# Varying a minibinder against a MerR family transcriptional regulator

The target is a MerR family transcriptional regulator from Alphaproteobacteria, and the sequence used may cover just one domain. Its site is a long, mostly helical surface rich in leucine and valine, with a short loop near one end and several arginines toward the other.

Target sequence: MIAWQDFLVRARLDAGVLEAWIEAGWLAPQAELGGRGFSEPDLARACLIRDLREDLGVNDEGIPVVLGLLDQVHGLRLALQRLAALLRTLPEPVRRDAIAALREGRAFPGGTS

The binder has 83 residues and meets this site with two helices.

Starting design: SEKRKKAKKFAKKQLDGFKEAMDEFIDIYKELIDDIENSDDGESEDSKKAVKFLKSLIKMLKKEFEETKKELREAFDISQDDN

Here is the predicted structure of the unmutated complex.
């Protein structure tokens, strides 16, 4: 866990800005350290918000929209990378079983619709 | 502006990563399609249904990427201060 003061230094934020971002719901402190602790993913998110605002010129109304879309892009990228890695390691008979399962909708939740 | 150029470059970088992962996954599905079509049962109804399903997944992924690309670029454009 990262304590409040260390978080401010590492994210290069002043306390007023951090409090405003928490109030806006862009960041949420963890339960640790009396609700003043942050994780390493929280630090990465804070640095991303800072870069979006200062380097890329995203206004405050755009921050939650852009963050949401970036989360979707990153999540889909990681899911596809994991699936590709798994499929590359499967022997041919196992891949045939996986195709059969996909046709039945067991291993592909979105495929049942 | 210089920030608009940086935003376009950043968005492209994020989308290139997604596209790379998507293309790799699609190549695997094309190999599966080839395996099914070259199998002993390749002309069976079950094999034809499996190939059609895999082709529809490829089409859906490509469509999702194009929609995501449009949405992300638009989100950056409308979120920029013009002044």
């Amino acid at each position: 866990m990262i304590a409040w003061q260390d978080f401010l230094v590492r994210a290069r934020l002043d306390a007023g800005v951090l409090e405003a971002w928490i109030e806006a719901g862009w960041l949420a402190p963890q339960a640790e350290l009396g609700g003043r602790g942050f994780s390493e993913p929280d630090l990465a998110r804070a640095c991303l918000i800072r870069d979006l605002r200062e380097d890329l010129g995203v206004n405050d109304e755009g921050i939650p929209v852009v963050l949401g879309l970036l989360d979707q892009v990153h999540g889909l990228r990681l899911a596809l990378q994991r699936l590709a890695a798994l499929l590359r390691t499967l022997p041919e008979p196992v891949r045939r079983d996986a195709i059969a399962a996909l046709r039945e909708g067991r291993a592909f939740p979105g495929g049942t619709s | 502006s210089e920030k608009r150029k940086k935003a376009k470059k950043f968005a492209k970088k994020q989308l290139d990563g997604f596209k790379e992962a998507m293309d790799e996954f699609i190549d695997i599905y094309k190999e599966l399609i080839d395996d099914i079509e070259n199998s002993d049962d390749g002309e069976s109804e079950d094999s034809k249904k499996a190939v059609k399903f895999l082709k529809s997944l490829i089409k859906m992924l490509k469509k999702e990427f194009e929609e995501t690309k449009k949405e992300l670029r638009e989100a950056f454009d409308i979120s920029q201060d013009d002044n």

All structures and scored outcomes here are computed, and none is confirmed by experiment. Each round changes the binder and compares the variant with the best design so far.

## Round 1: A21→L/F76→K

What happens with leucine at binder position 21 and lysine at 76?

Result: The pair is predicted to impair binding greatly and is dropped. Binder A21 originally touches target R77, while F76 nestles against target L52, V58 and V66. The variant cannot be placed reliably. A charge in that nonpolar patch is a likely cause, though neither change is tested alone.

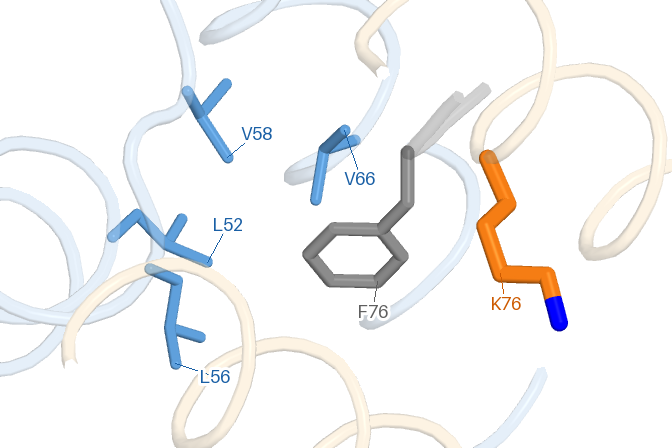
F76→K overlaid on the earlier pose, with the old side chain gray, the new one orange, and target L52, L56, V58 and V66 blue. These views use one predicted model apiece and draw its polar contacts as dashes; some don't hold up in repeat predictions, and the text doesn't count them.

## Round 2: F18→L/A75→W

How does the binder fare with a smaller residue at 18 and a larger one at 75?

Result: It is inferior by the score, so the start stays. F18, on binder helix 1, lies against target V73, L76 and L80; A75, on helix 2, only grazes target V65, V66 and L69. The variant's pose is uncertain, and either lost packing or crowding by tryptophan could be responsible.

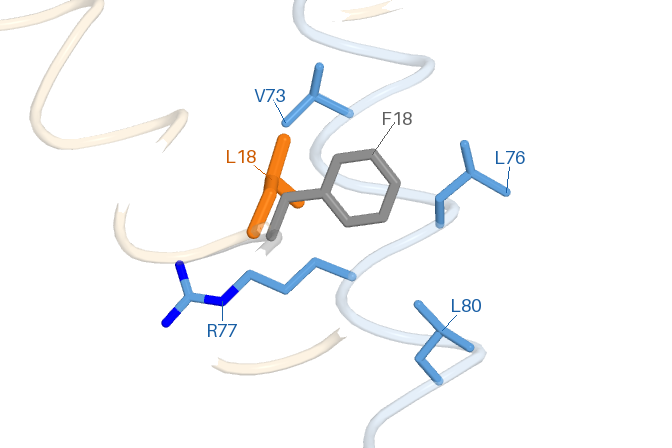
F18→L overlaid on the earlier pose, beside target V73, L76, R77 and L80.

## Round 3: F18→S

What does serine do at binder position 18?

Result: This change is predicted to impair binding severely and is discarded. No dependable pose emerges. Small, polar serine presumably cannot cover target V73, L76 and L80 as the ring does.

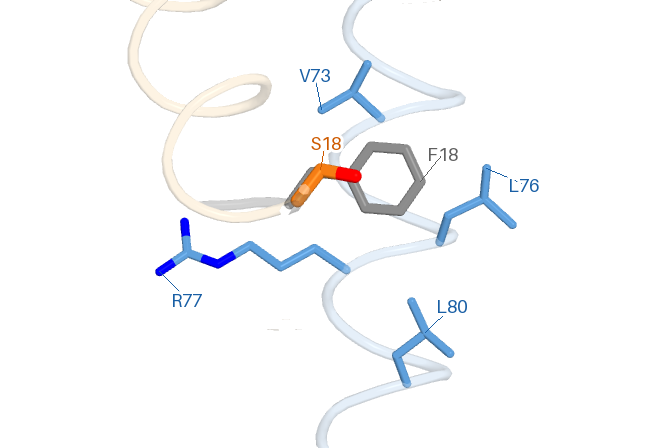
F18→S overlaid on the earlier pose, near target V73, L76, R77 and L80.

## Round 4: F18→V/I28→F

What follows from valine at binder position 18 together with phenylalanine at 28?

Result: The score is about level, and the start is retained. Binder V18 holds target V73 and L76 but loses L80; binder F28 holds target L87 and R88 but loses A84. Elsewhere, binder F10 reaches target L48 and binder D35 forms a salt bridge with target R95, gains that may offset the losses.

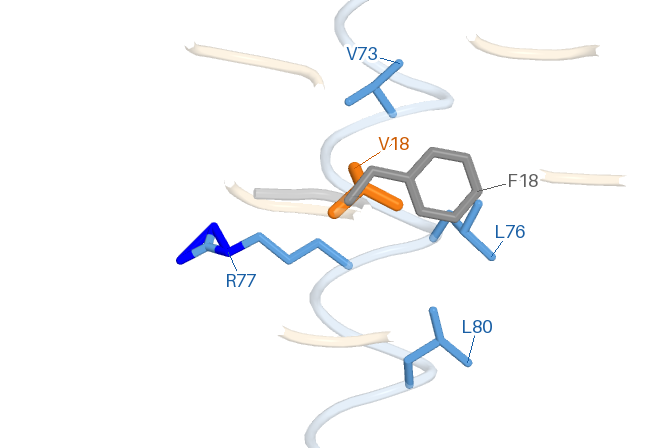
F18→V with target V73, L76, R77 and L80.

## Round 5: L32→W

How does tryptophan compare with leucine at position 32 of binder helix 1?

Result: It is predicted to improve binding greatly, giving a new best design so far. Leucine touches only target I99, whereas tryptophan spans target L87, R95, A98, I99 and L102. The broad ring probably fills space that leucine leaves open. Binder D35 also pairs with target R95, and binder S39 and S47 gain hydrogen bonds to target R103.

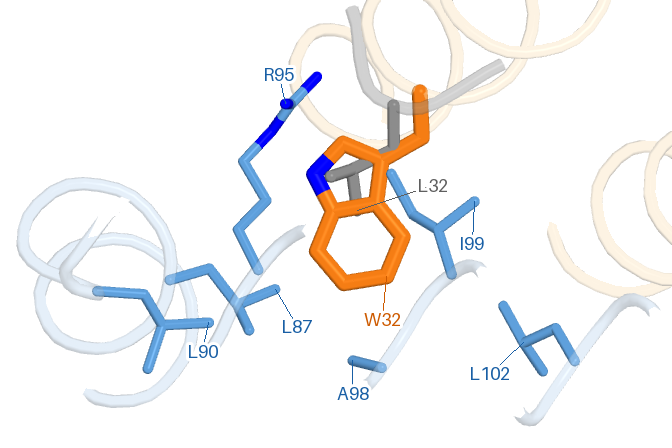
L32→W among target L87, L90, R95, A98, I99 and L102.

## Round 6: F10→L/A21→Q

With binder W32 in place, what do leucine at 10 and glutamine at 21 bring?

Result: The variant is far inferior by the score and is set aside. Beforehand, binder F10 rests on target L48, L56 and L70, and binder A21 on target R77; afterward, there is no trustworthy pose. Leucine may cover too little, or glutamine may need too much room.

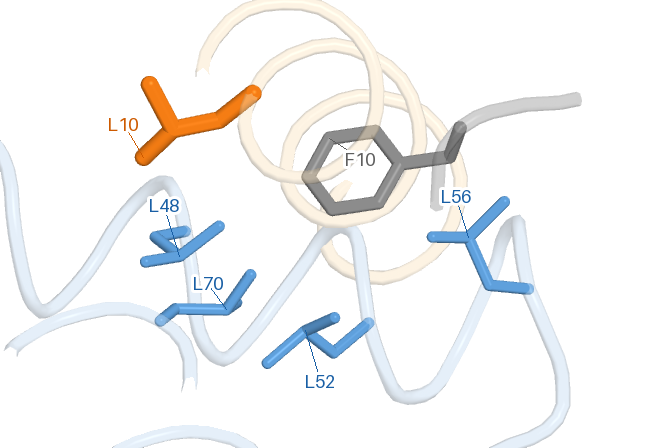
F10→L overlaid on the earlier pose, with target L48, L52, L56 and L70.

## Round 7: K3→H/L72→F

What is the effect of rings at binder positions 3 and 72?

Result: Together they are predicted to impair binding sharply, and neither is kept. Binder H3 still touches target L56 and G57 but lacks lysine's hydrogen bond to the backbone of target E54. Binder F72 keeps target L69 and L70 and adds V73. The missing bond or an awkward fit of the larger ring may outweigh the added contact.

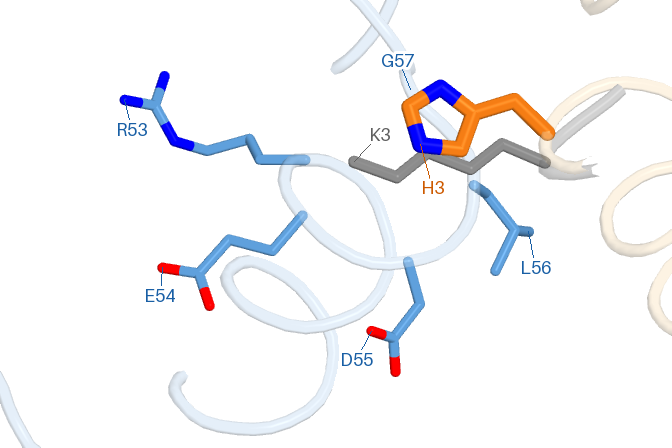
K3→H beside target E54, D55, L56 and G57.

## Round 8: S79→N

How does asparagine fare at the end of binder helix 2?

Result: It is far inferior by the score, so serine stays. The backbone hydrogen bonds with target N59 persist, and asparagine adds contact with target G62, so local contacts do not explain the drop. Far away, binder W32 loses target A98 and L102, and binder S39 loses its bond to target R103. The larger side chain may shift the whole binder.

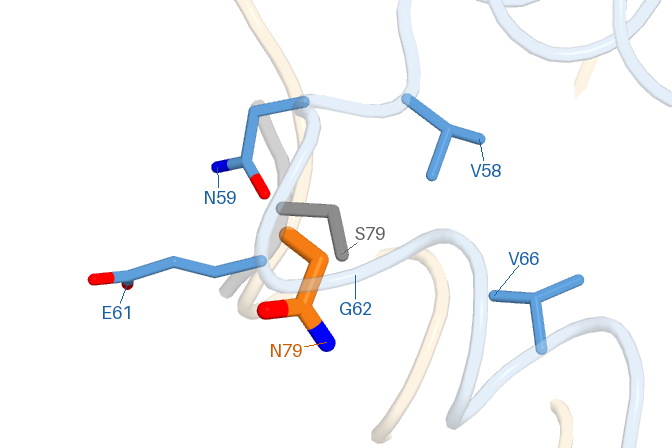
S79→N near target V58, N59, G62 and V66.

## Round 9: F25→Y/A50→D

What comes of a hydroxyl at binder position 25 and a negative charge at 50?

Result: The pair is predicted to improve binding, and both changes carry forward. Binder Y25 touches target L80, L83, A84 and L87, just as phenylalanine does. On helix 2, binder A50 lies against target L102 and R103, whereas D50 forms salt bridges with target R96 and R103 and touches I99. Binder W32 also trades target A98 and L102 for L90. Charge pairing looks the likelier contributor, although this round does not isolate it.

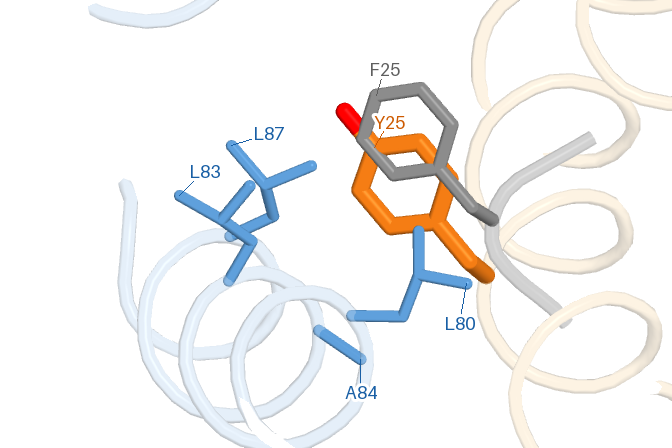
F25→Y against target L80, L83, A84 and L87.

## Round 10: K49→A/F76→L

What happens when binder positions 49 and 76 both shrink?

Result: By the score, the variant is far inferior, and it is dropped. Alanine removes a positive charge near target R103, which ought to ease repulsion. Binder L76, however, retains only target V66, losing L52 and V58, and binder K3 loses its hold on target E54, D55 and L56. Removing the ring plausibly loosens this end of the interface.

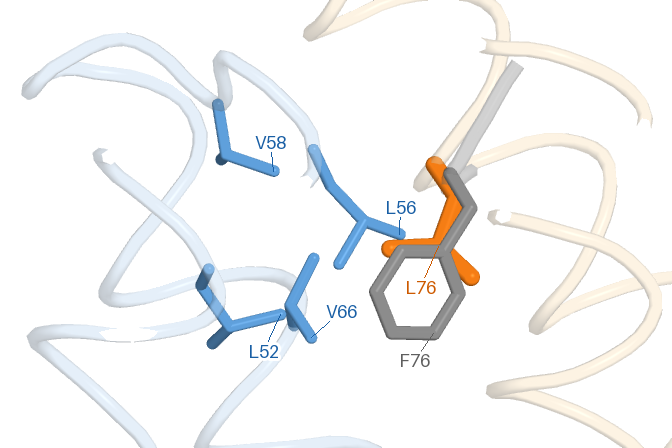
F76→L with target L52, L56, V58 and V66.

## Round 11: I36→D

How does aspartate compare with isoleucine at position 36 of binder helix 1?

Result: It is predicted to impair binding heavily, so isoleucine remains. Binder I36 leans on target R96, but aspartate sits close to the negative charge of target E92. Binder S47 and D50 lose their bonds to target R96, and binder W32 loses target L90. Repulsion seems to unsettle the surrounding network.

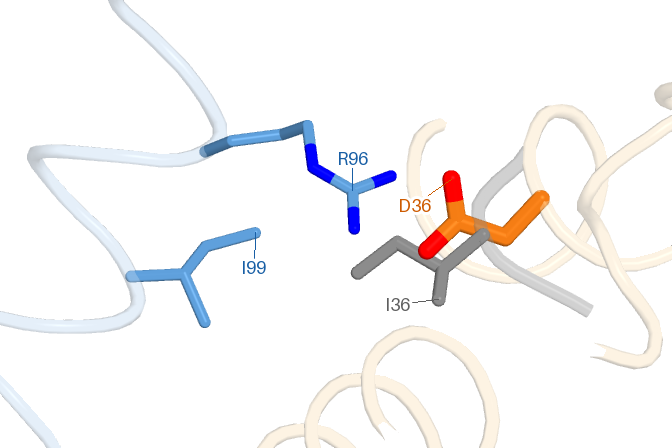
I36→D near target R96 and I99.

## Round 12: F10→Y/L54→R

What do tyrosine at binder position 10 and arginine at 54 do together?

Result: They give a design far inferior by the score and are discarded. Binder F10 normally contacts target L56 and L70, and binder L54 contacts target I99. The variant has no reliable placement. Both changes bring polar groups to nonpolar contacts, so either could be costly.

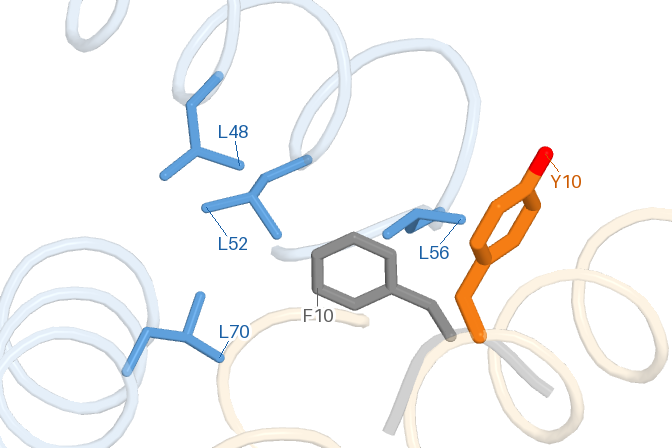
F10→Y overlaid on the earlier pose, beside target L48, L52, L56 and L70.

## Round 13: F18→Y/I78→K

How does the binder respond to tyrosine at 18 and lysine at 78?

Result: The variant is superior by the score and becomes the best design so far. Binder Y18 preserves the ring's contacts with target V73, L76 and L80. Position 78 merely brushes target N59 with either side chain, and binder L61 loses contact with target L80. These contacts do not explain the gain, and neither change can claim it alone.

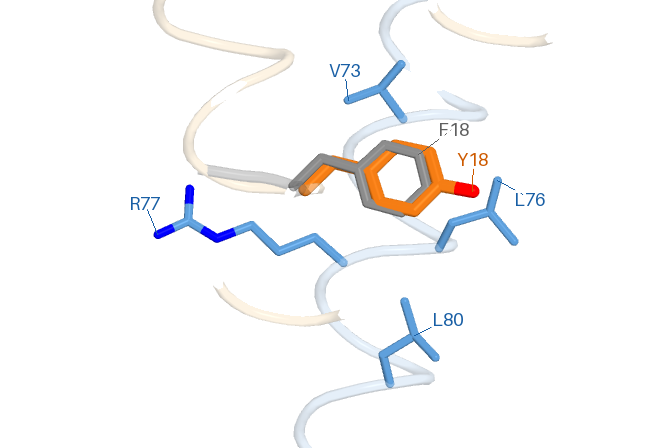
F18→Y against target V73, L76, R77 and L80.

## Round 14: Y25→F/K49→Q

What if binder position 25 returns to phenylalanine while 49 becomes glutamine?

Result: Predicted binding is essentially unchanged, and the pair is not adopted. Either ring covers target L80, L83, A84 and L87. Binder Q49 replaces a like-charge encounter with a hydrogen bond to target R103, attractive chemistry that brings no net gain in this combination.

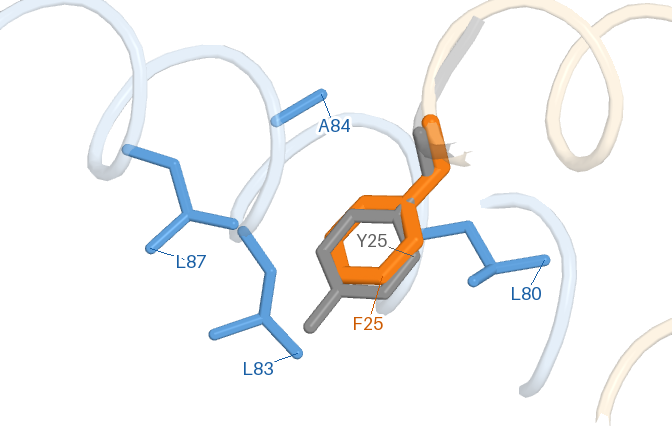
Y25→F with target L80, L83, A84 and L87.

## Round 15: D23→N

What follows from neutralizing position 23 on binder helix 1?

Result: The score hardly moves, and aspartate stays. Neither side chain makes lasting contact with the target, which probably explains the indifference.

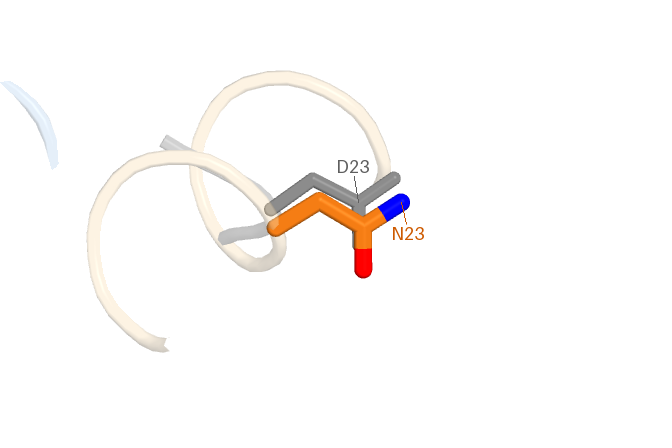
D23→N, with no target residue close enough to be drawn.

## Round 16: Y25→V

How does valine compare with tyrosine at binder position 25?

Result: The two are about equal by the score, so tyrosine is retained. Valine keeps target L80, L83 and A84 but loses L87, while binder A21 gains target L80 and binder E24 gains target A84. These neighbors may compensate, making a ring unnecessary here.

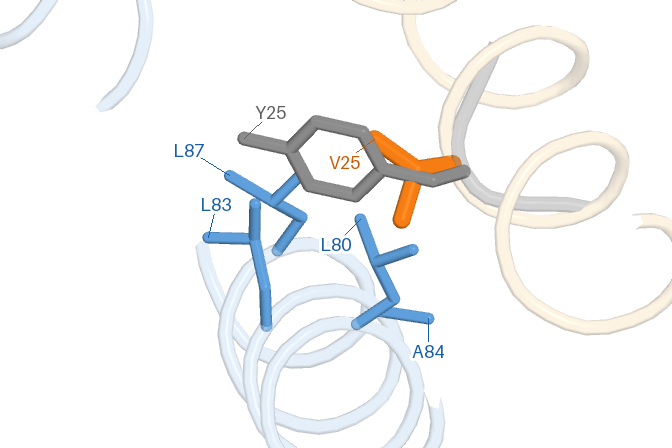
Y25→V beside target L80, L83, A84 and L87.

## The final design: F18→Y/F25→Y/L32→W/A50→D/I78→K

The overall best is the design from round 13. It is far superior to the start by the score, and its interface is predicted with confidence.

Final sequence: SEKRKKAKKFAKKQLDGYKEAMDEYIDIYKEWIDDIENSDDGESEDSKKDVKFLKSLIKMLKKEFEETKKELREAFDKSQDDN

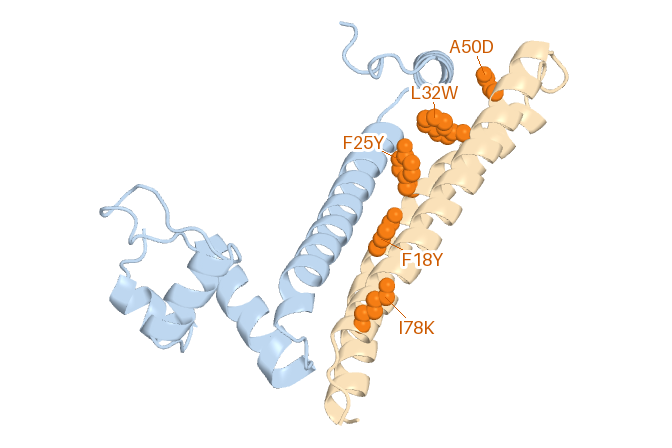
The whole final complex, with the target pale blue, the binder pale orange, and side chains that differ from the start as orange spheres.

## What this target wants from a binder

The predictions favor large rings spaced along the target's nonpolar surface: binder F10 against target L56 and L70, F76 against target L52, V58 and V66, and W32 between target L87 and I99. Tryptophan at 32 gives the clearest gain, while the evidence for 10 and 76 comes from paired changes. Binder position 18 appears to need enough nonpolar bulk to cover target V73 and L76, with tyrosine in the best design. Position 25 accepts phenylalanine, tyrosine or valine.

Among polar contacts, the favored design pairs binder D50 with target R96 and R103, keeps binder K3 bonded to the backbone of target E54, and has the small binder S79 beside target N59.

The predictions argue against serine at binder position 18, asparagine at 79, and aspartate at 36, where target E92 lies close by. Paired changes also counsel caution about enlarging binder A21 or placing a charge at 54 or 76. An added contact alone is no assurance of better predicted binding.